User: The target is a type II toxin-antitoxin system VapC family toxin from Deinococcus.

Target sequence: MTALYVDANAIAKLYLSDETGQETVFTALDGHAVIATSAITYAEVTGLLARAFHDGRIEGEQYDELAAAFGQDWNTVKVYDVSTPLSQIAARLMKSQRGLRAMDALHLASALTLRQSTALRFLTFDTRLEQTARNLMPDAFA

Starting minibinder sequence: SSSILEVREIVLEELAKHYGVSPDEVALFFSLAHGDTFKLLLRIGNNRRFRVKVDREGPNRFRIVIVDDDGEELRIEVER

Here is the predicted structure of the unmutated complex.
Amino acid sequence: MTALYVDANAIAKLYLSDETGQETVFTALDGHAVIATSAITYAEVTGLLARAFHDGRIEGEQYDELAAAFGQDWNTVKVYDVSTPLSQIAARLMKSQRGLRAMDALHLASALTLRQSTALRFLTFDTRLEQTARNLMPDAFA
Amino acid sequence: SSSILEVREIVLEELAKHYGVSPDEVALFFSLAHGDTFKLLLRIGNNRRFRVKVDREGPNRFRIVIVDDDGEELRIEVER
Repeated sequence: MTALYVDANAIAKLYLSDETGQETVFTALDGHAVIATSAITYAEVTGLLARAFHDGRIEGEQYDELAAAFGQDWNTVKVYDVSTPLSQIAARLMKSQRGLRAMDALHLASALTLRQSTALRFLTFDTRLEQTARNLMPDAFA
Repeated sequence: SSSILEVREIVLEELAKHYGVSPDEVALFFSLAHGDTFKLLLRIGNNRRFRVKVDREGPNRFRIVIVDDDGEELRIEVER
């Protein structure tokens, strides 16, 4: 049984993307019984919703509806908190991976922690994060 | 038109009713909407997963198709 680790960029497509982006993520979610992410994903996704509202891309009522739907979905995922041990893993990754951002390193650290207990797929639409994840976890992209 | 939250509640209630469980035993985990069509993923317990499609056919009328992991289909018409 393979888990799916999602970053904020990937999961946000369910709420803020066109039909094709929504379907791509929905299909990936359907293929896995366990969906996992980092605690930082909550702030990242709700931040994207807030930005969409501030930019006039969505209305306030639509923001409320999407945020509520995301909150319901959040109760169903496996969440990796940002602990000191996990942050230390992220720090080692940032030293070894030139230009790796702290938030991306936290996602990778969470995914590597999950990988210790189960096979996983890693889903992001950020090409830089995807390439780093491929290098660290090539089996998560097969 | 119906909100994704309204559709989520309808599906949760219909699935719980059909399988004879409390709505609290049904986990809804992700949905999407395009126009009058909705897709949802739901679960009862650890190993009963359901793929749901909802089409809004009128102001208060919904056609629901629920497919379990064995491919068994359940079709429901709902009017609210």

Every structure and outcome here is a computed prediction, with no binding measurements behind it.

Take R8S+K39T+L40Y, with the starting binder as the reference. Arg8 forms a salt bridge with target Asp73 and hydrogen bonds to Gln72 and the Ala69 backbone. Lys39 pairs with target Glu23 and lies against Phe26, which Leu40 only grazes. Is this mutant predicted to bind worse?

Reply: Yes, far worse, so the reference stays. Ser8 finds no lasting contact, Thr39 keeps only target Phe26, and Tyr40 remains peripheral. Losing both salt bridges to this acidic surface is the likely cause, though the changes cannot be weighed separately.

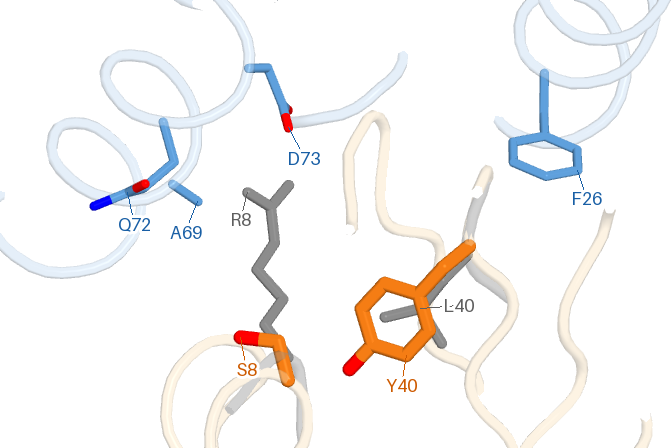
R8S and L40Y near target Phe26, Ala69, Gln72 and Asp73, with old side chains gray, new ones orange and target residues blue. Throughout, dashed lines are the polar contacts of just the one model drawn; only those that persist from model to model count as bonds in the text.

User: In the binder's first strand, Phe29 rests on target Thr76, and Leu32 on Gln22, Glu23 and Phe26. In its second, Leu41 touches target Phe26, Leu29 and Asp30. Categorise F29S+L32E+L41F: affinity-enhancing, affinity-reducing or affinity-neutral.

Reply: Strongly affinity-reducing, by prediction. Phe41 keeps the same partners, but Ser29 hardly reaches the target. Glu32 loses contact with target Glu23, and the Lys39 salt bridge goes too. An acid beside Glu23 is probably repelled.

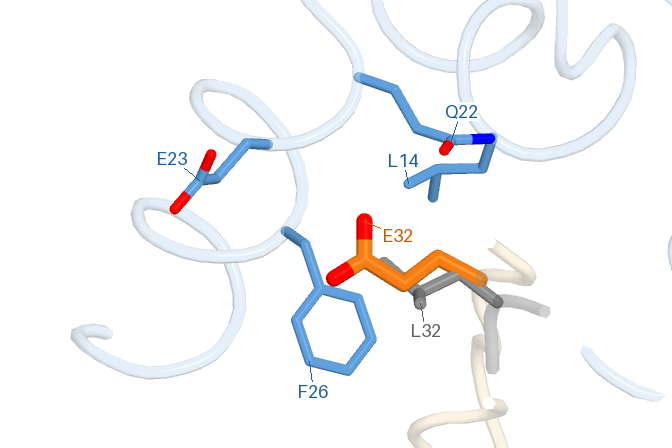
L32E beside target Leu14, Gln22, Glu23 and Phe26.

User: Binder Leu5, in the helix, sits against target Glu65, Ala68 and Ala69, while Ser31 skims Phe26 and Asp73. Following L5W+S31L, how does binding compare with the reference?

Reply: It is predicted to be worse. Trp5 keeps the same neighbours and Leu31 meets target Gln22, Glu23 and Phe26, but the binder shifts, and its Phe30 leaves target Ile11 and Leu14. The added bulk may disturb the fit of that ring.

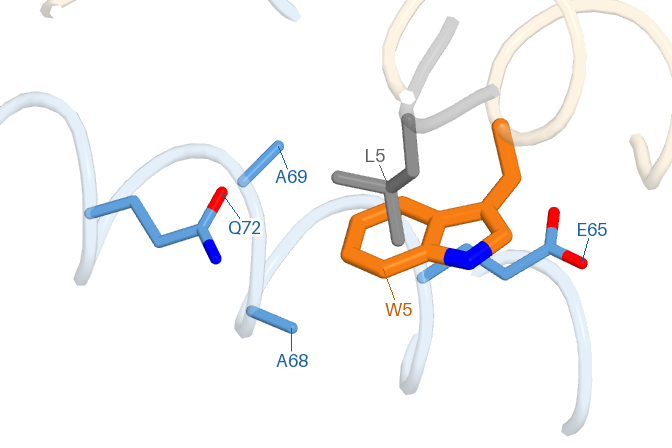
L5W beside target Glu65, Ala68, Ala69 and Gln72.

User: True or false: R8E+L32V strengthens binding. It replaces the binder's partner for target Asp73 and the leucine lying on target Gln22, Glu23 and Phe26.

Reply: False; predicted binding gets much weaker. Glu8 merely brushes target Gln72, and Val32 touches Leu14 and Phe26 but no longer Gln22 or Glu23. Reversing the charge near Asp73 and shortening residue 32 could both contribute.

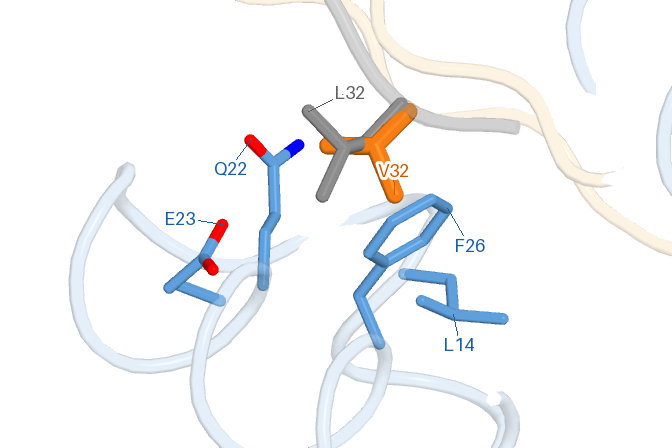
L32V with target Leu14, Gln22, Glu23 and Phe26.

User: Binder Leu28 lies loosely by target Gln72, Asp73 and Thr76, and Leu40 by Phe26. Is the binder expected to be worse after L28Q+L40A?

Reply: Yes, it is predicted to bind worse. Neither new residue makes firm contact, while binder Phe29 loses target Thr76 and Phe30 loses Ile11. The leucines may help hold the strands in position, but their own contacts do not explain the result.

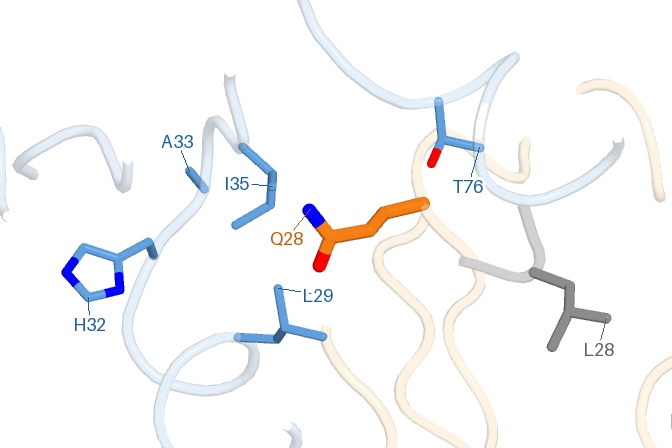
L28Q near target Leu29, His32, Ala33, Ile35 and Thr76, with the old binder laid onto the new pose.

User: Binder Ser2 has no stable contact, Leu32 covers target Gln22, Glu23 and Phe26, and His34 touches Glu19 and hydrogen bonds to Gln22. How would you categorise S2N+L32Y+H34N?

Reply: Affinity-enhancing in the prediction, and this mutant becomes the reference. Tyr32 keeps the leucine's partners, adds target Leu14 and hydrogen bonds to Glu23. Asn34 hydrogen bonds to target Glu19, while Asn2 stays free. Tyrosine plausibly suits this mixed patch by offering both a ring and a hydroxyl, though its effect is not isolated.

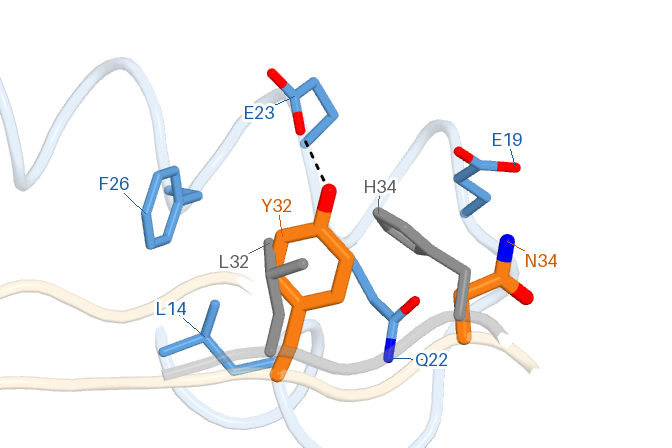
L32Y and H34N among target Leu14, Glu19, Gln22, Glu23 and Phe26.

User: L28Q+Y32Q replaces that tyrosine and the binder leucine loosely facing target Gln72, Asp73 and Thr76. How does it compare with the new reference?

Reply: It is modelled as binding far worse. Gln28 hydrogen bonds to the target's Ala33 backbone, but Gln32 retains only Leu14 and Phe26. Binder Phe30 loses target Ile11, as in the earlier L28Q mutant, so both changes may do harm.

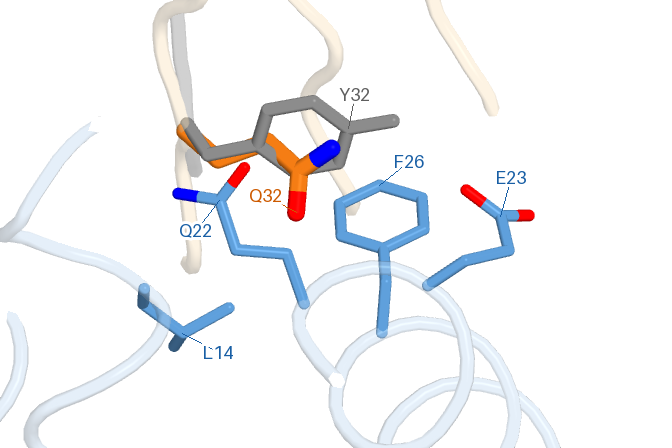
Y32Q beside target Leu14, Gln22, Glu23 and Phe26.

User: Binder Phe29 leans on target Thr76, and Asn46 is in a loop with no lasting target contact. True or false: F29L+N46D strengthens binding.

Reply: True, predicted binding improves, and both changes join the reference. Leu29 still leans on target Thr76, and Asp46 stays out of contact. Leucine may fit the threonine more comfortably, but the contacts offer no clear explanation.

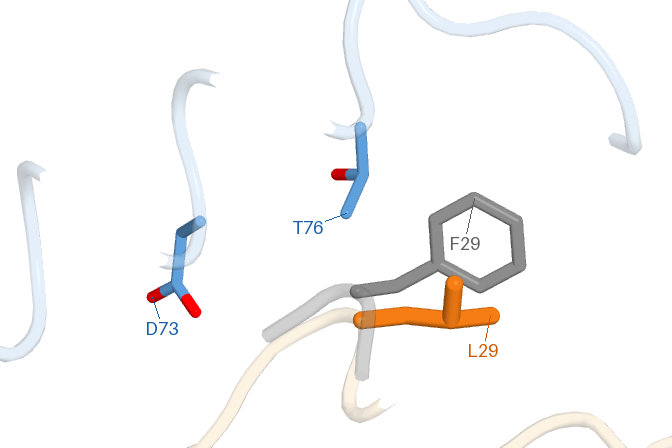
F29L near target Asp73 and Thr76.

User: Binder Lys39 bridges to target Glu23 and touches Phe26, and Arg51, in the third strand, bridges to Asp30. Is predicted binding worse after K39I+R51H?

Reply: Yes, it is worse. Ile39 keeps target Phe26 and His51 hydrogen bonds to Asp30, but both salt bridges vanish, along with the hydrogen bond from binder Tyr32 to target Glu23. These acids seem to prefer positively charged partners.

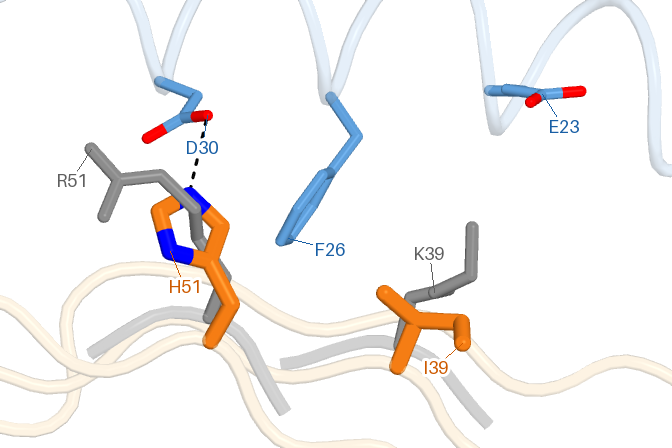
R51H and K39I with target Glu23, Phe26 and Asp30.

User: Binder Ser1 just brushes target Glu65, and Lys39 again has its salt bridge to Glu23. Which category fits S1I+K39E?

Reply: It is predicted to be affinity-reducing. Ile1 makes no stable contact. Glu39 still touches target Phe26 but cannot pair with Glu23, and binder Tyr32 loses Glu23 as well. The lysine may help hold that glutamate where the tyrosine can reach it.

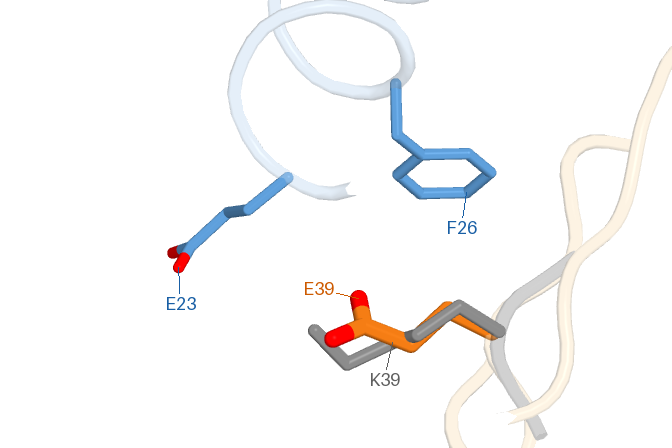
K39E beside target Glu23 and Phe26.

User: Binder Asn2 grazes target Glu65, and Leu40 grazes Phe26. Following N2E+L40I, how does the binder compare?

Reply: It is expected to bind comparably, so the reference is kept. Glu2 has no lasting contact, and Ile40 is as marginal as the leucine. Both sit at the fringe of the interface, which probably explains the tolerance.

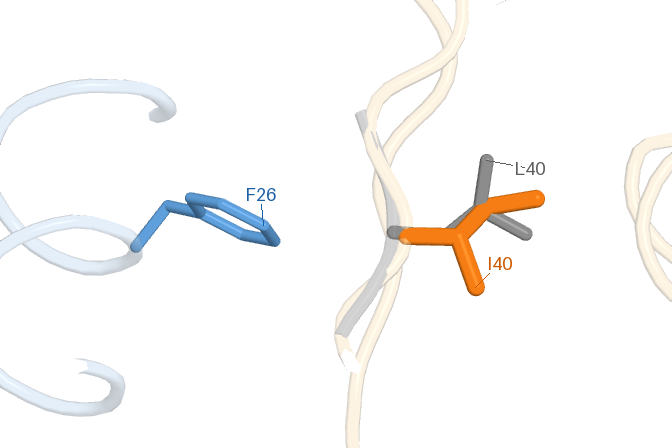
L40I near target Phe26.

User: Binder Phe30 nestles among target Ile11, Leu14, Leu29, Ile35, Asp73 and Val77. Arg8 engages target Ala69, Gln72 and Asp73, and the Ala33 backbone hydrogen bonds to Gln22. True or false: R8P+F30S+A33F strengthens binding.

Reply: False; predicted binding is far weaker, with no reliable placement of the binder from which to read contacts. Serine would leave the largely hydrophobic pocket unfilled, and proline removes a charge and can disrupt a helix. Any of the changes could contribute.

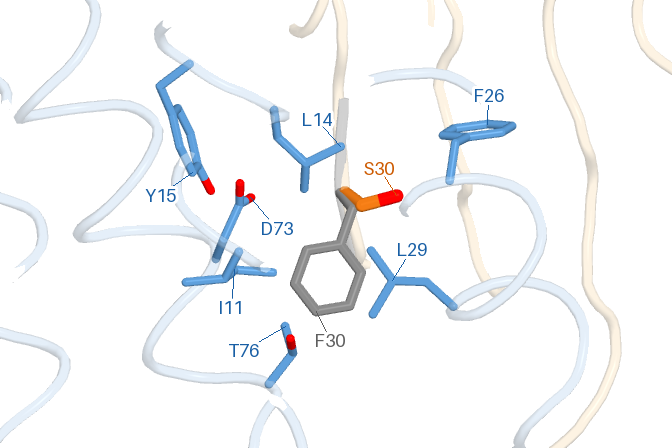
F30S with target Ile11, Leu14, Tyr15, Phe26, Leu29, Asp73 and Thr76, the mutant laid onto the earlier design's pose.

User: R8F+F30M+A33Q alters the same binder residues, which face target Asp73, the hydrophobic pocket and Gln22. Is this mutant expected to bind worse than the reference?

Reply: Yes, far worse, and again the modelled position is too uncertain to interpret. Methionine is hydrophobic but may be no substitute for a flat ring. However, the arginine is also gone and residue 33 is larger, so the cost of replacing binder Phe30 remains unknown.

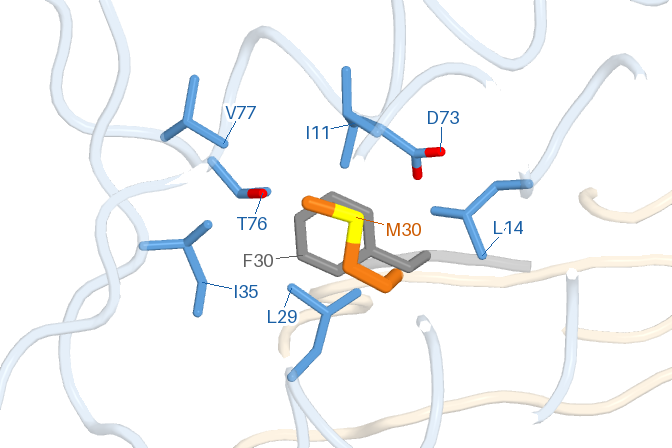
F30M among target Ile11, Leu14, Leu29, Ile35, Asp73, Thr76 and Val77.

User: Binder Ser31 lightly touches target Leu14 and Asp73, while Asn34 lies against Glu19 and hydrogen bonds to it. Categorise S31W+N34R.

Reply: Strongly affinity-reducing, as computed. Trp31 reaches target Tyr15, Ala69 and Asp73. Arg34 forms a salt bridge with target Glu19 and meets Ser17, Asp18 and Gln22. Yet binder Leu5 loses target Ala68, and Phe30 loses its packing against Asp73. The larger side chains may gain their contacts by disturbing the existing fit.

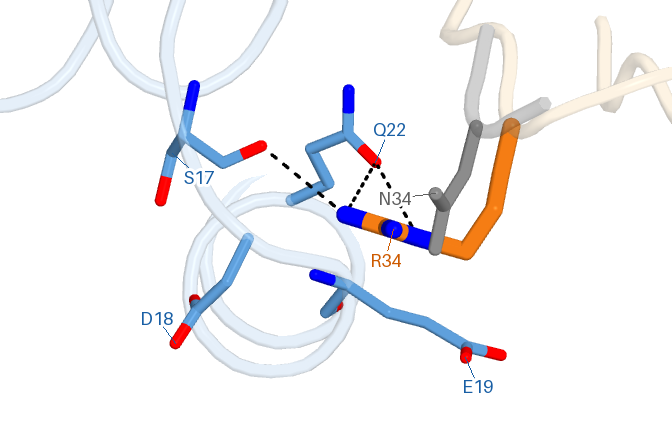
N34R beside target Ser17, Asp18, Glu19 and Gln22.

User: Binder Ser3 skims target Glu65. Tyr32 covers target Leu14, Gln22, Glu23 and Phe26, with its hydrogen bond to Glu23. How does binding compare following S3Y+Y32I?

Reply: It is predicted to be worse than the reference. Tyr3 stays marginal, and Ile32 touches the same target residues as the tyrosine but cannot make its hydrogen bond. That suggests the hydroxyl or ring adds something beyond hydrophobic coverage.

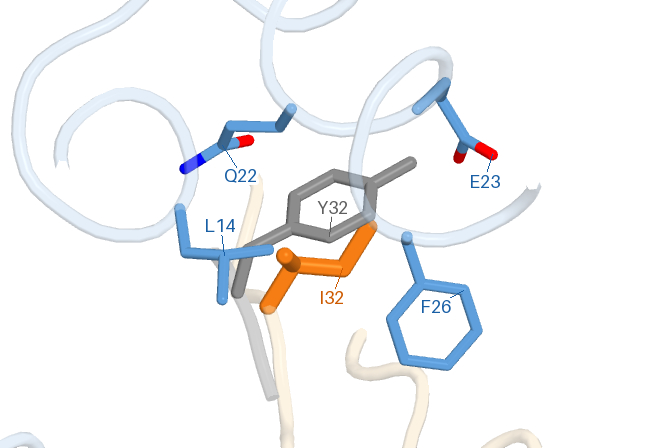
Y32I against target Leu14, Gln22, Glu23 and Phe26.

User: Binder Arg8 holds target Ala69, Gln72 and Asp73, and binder Leu29 rests on Thr76. True or false: R8L+L29A strengthens binding.

Reply: False; binding is modelled as much weaker. Ala29 has only a backbone hydrogen bond to target Thr76. Leu8 makes no stable contact, and binder Leu5 comes away from target Glu65, Ala68 and Ala69. The arginine probably helps tether the helix.

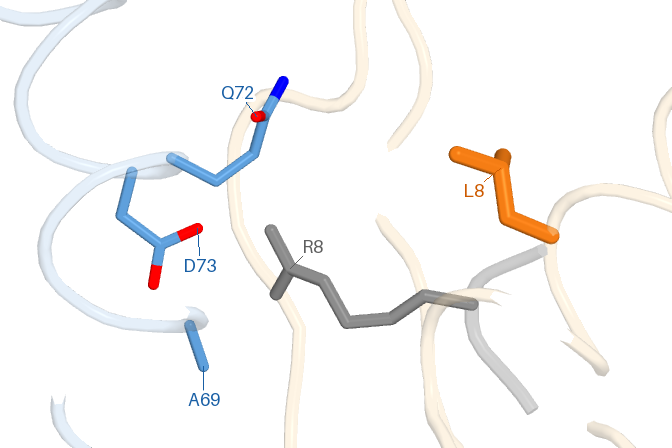
R8L near target Ala69, Gln72 and Asp73.

User: Binder Asn34 hydrogen bonds to target Glu19, Lys39 pairs with Glu23, and Arg49 hydrogen bonds to the Asp30 backbone. Is the binder predicted to be worse after N34R+K39L+R49Y?

Reply: Yes, it is worse. Arg34 simply lies against target Glu19, Leu39 keeps only Phe26, and Tyr49 hardly reaches Ala33. Binder Tyr32 again loses its hydrogen bond to target Glu23. The loss of these polar links is the likely reason.

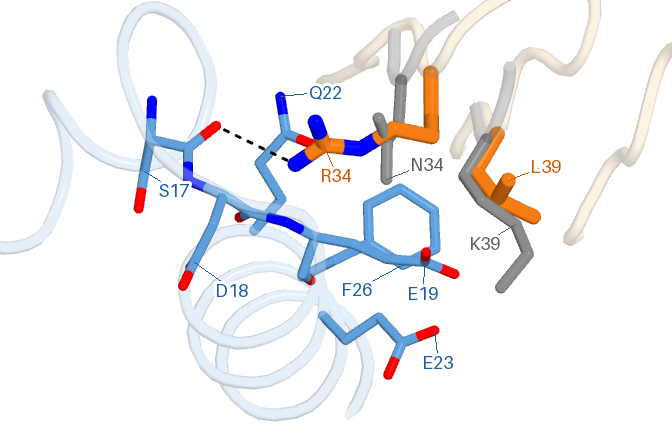
N34R and K39L with target Ser17, Asp18, Glu19, Gln22, Glu23 and Phe26.

User: Binder Ile4, early in the helix, only brushes target Glu65 in the reference, and Val52, in the third strand, has no stable target contact. Where does I4L+V52A fall?

Reply: It is predicted to be affinity-enhancing and becomes the reference. Leu4 settles against target Glu65 and hydrogen bonds to it through the backbone, while Ala52 remains out of contact. Leucine favors a helix more than isoleucine does and may seat this end better, though an indirect effect of Ala52 is possible.

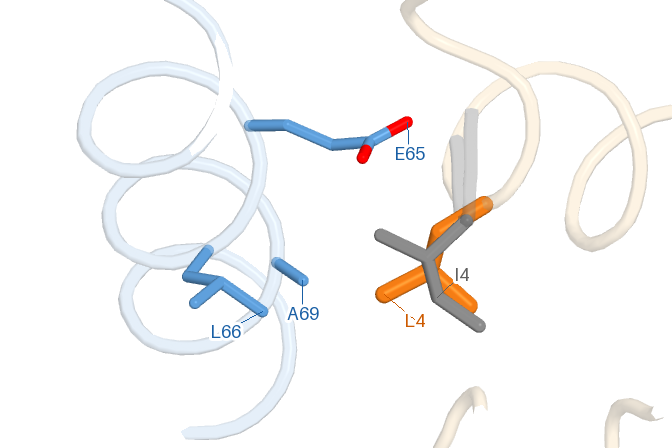
I4L beside target Glu65, Leu66 and Ala69.

User: Binder Leu29 now both rests on target Thr76 and makes a backbone hydrogen bond to it. Asn34 touches target Glu19 and hydrogen bonds to Gln22. Following L29Y+N34R, how does the binder compare?

Reply: It is expected to bind worse than the reference. Tyr29 still touches target Thr76 but loses the backbone hydrogen bond. Arg34 keeps its predecessor's partners and adds target Ser17 and Asp18, with no overall benefit. The ring may seat the strand less well, or the arginine may be too long for its site.

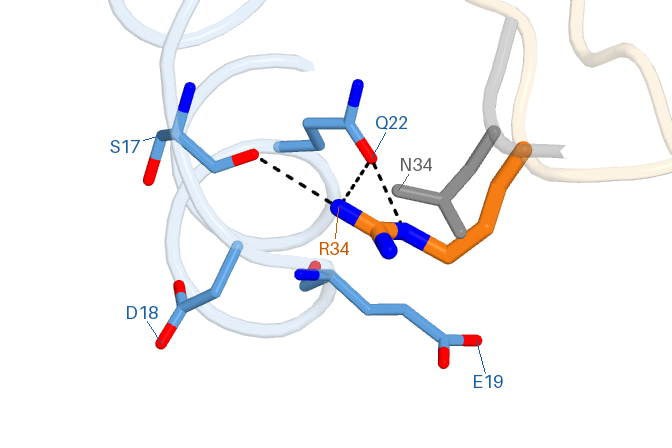
N34R with target Ser17, Asp18, Glu19 and Gln22.

User: Which design is best overall?

Reply: The one carrying S2N+I4L+F29L+L32Y+H34N+N46D+V52A. It is predicted to bind far better than the starting binder, with a confidently modelled interface.

Its sequence is: SNSLLEVREIVLEELAKHYGVSPDEVALLFSYANGDTFKLLLRIGDNRRFRAKVDREGPNRFRIVIVDDDGEELRIEVER

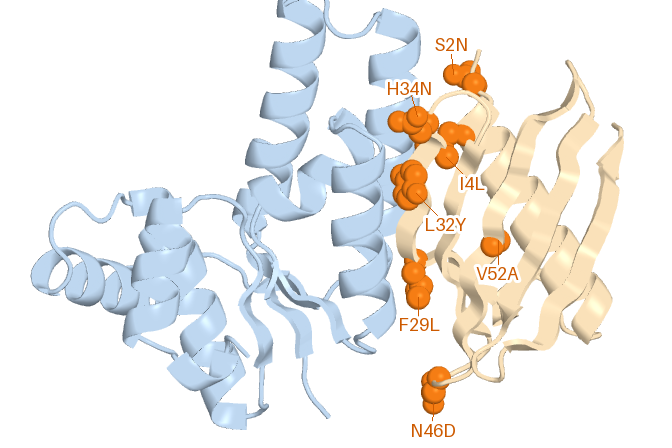
The whole final complex, with the target pale blue, the binder pale orange and side chains that differ from the start as orange spheres.

User: What does this target want from a binder?

Reply: The predictions favor a hydrophobic centre surrounded by partners for the target's acids, although changes always came in groups, so individual roles are inferred. Binder Phe30 fills the pocket lined by target Ile11, Leu14, Leu29, Ile35 and Val77. Binder Tyr32 spans target Leu14 and Phe26 and hydrogen bonds to Glu23, while Leu41 covers target Phe26 and Leu29.

Around them, the favored pairs are binder Arg8 with target Asp73, Lys39 with Glu23, and Arg51 with Asp30, with binder Arg49 reaching the nearby target backbone. Leucines suit binder positions 4 and 5, by target Glu65, and position 29, by target Thr76. A compact, polar asparagine suits binder position 34, between target Glu19 and Gln22.

The predictions argue against removing Arg8, Phe30 or Lys39 from the binder, and against acids at its positions 8, 32 and 39. Mutants with glutamine at 28, bulk at 31 or arginine at 34 also fare worse, even when they gain contacts, so new contacts appear useful only when the existing fit is preserved.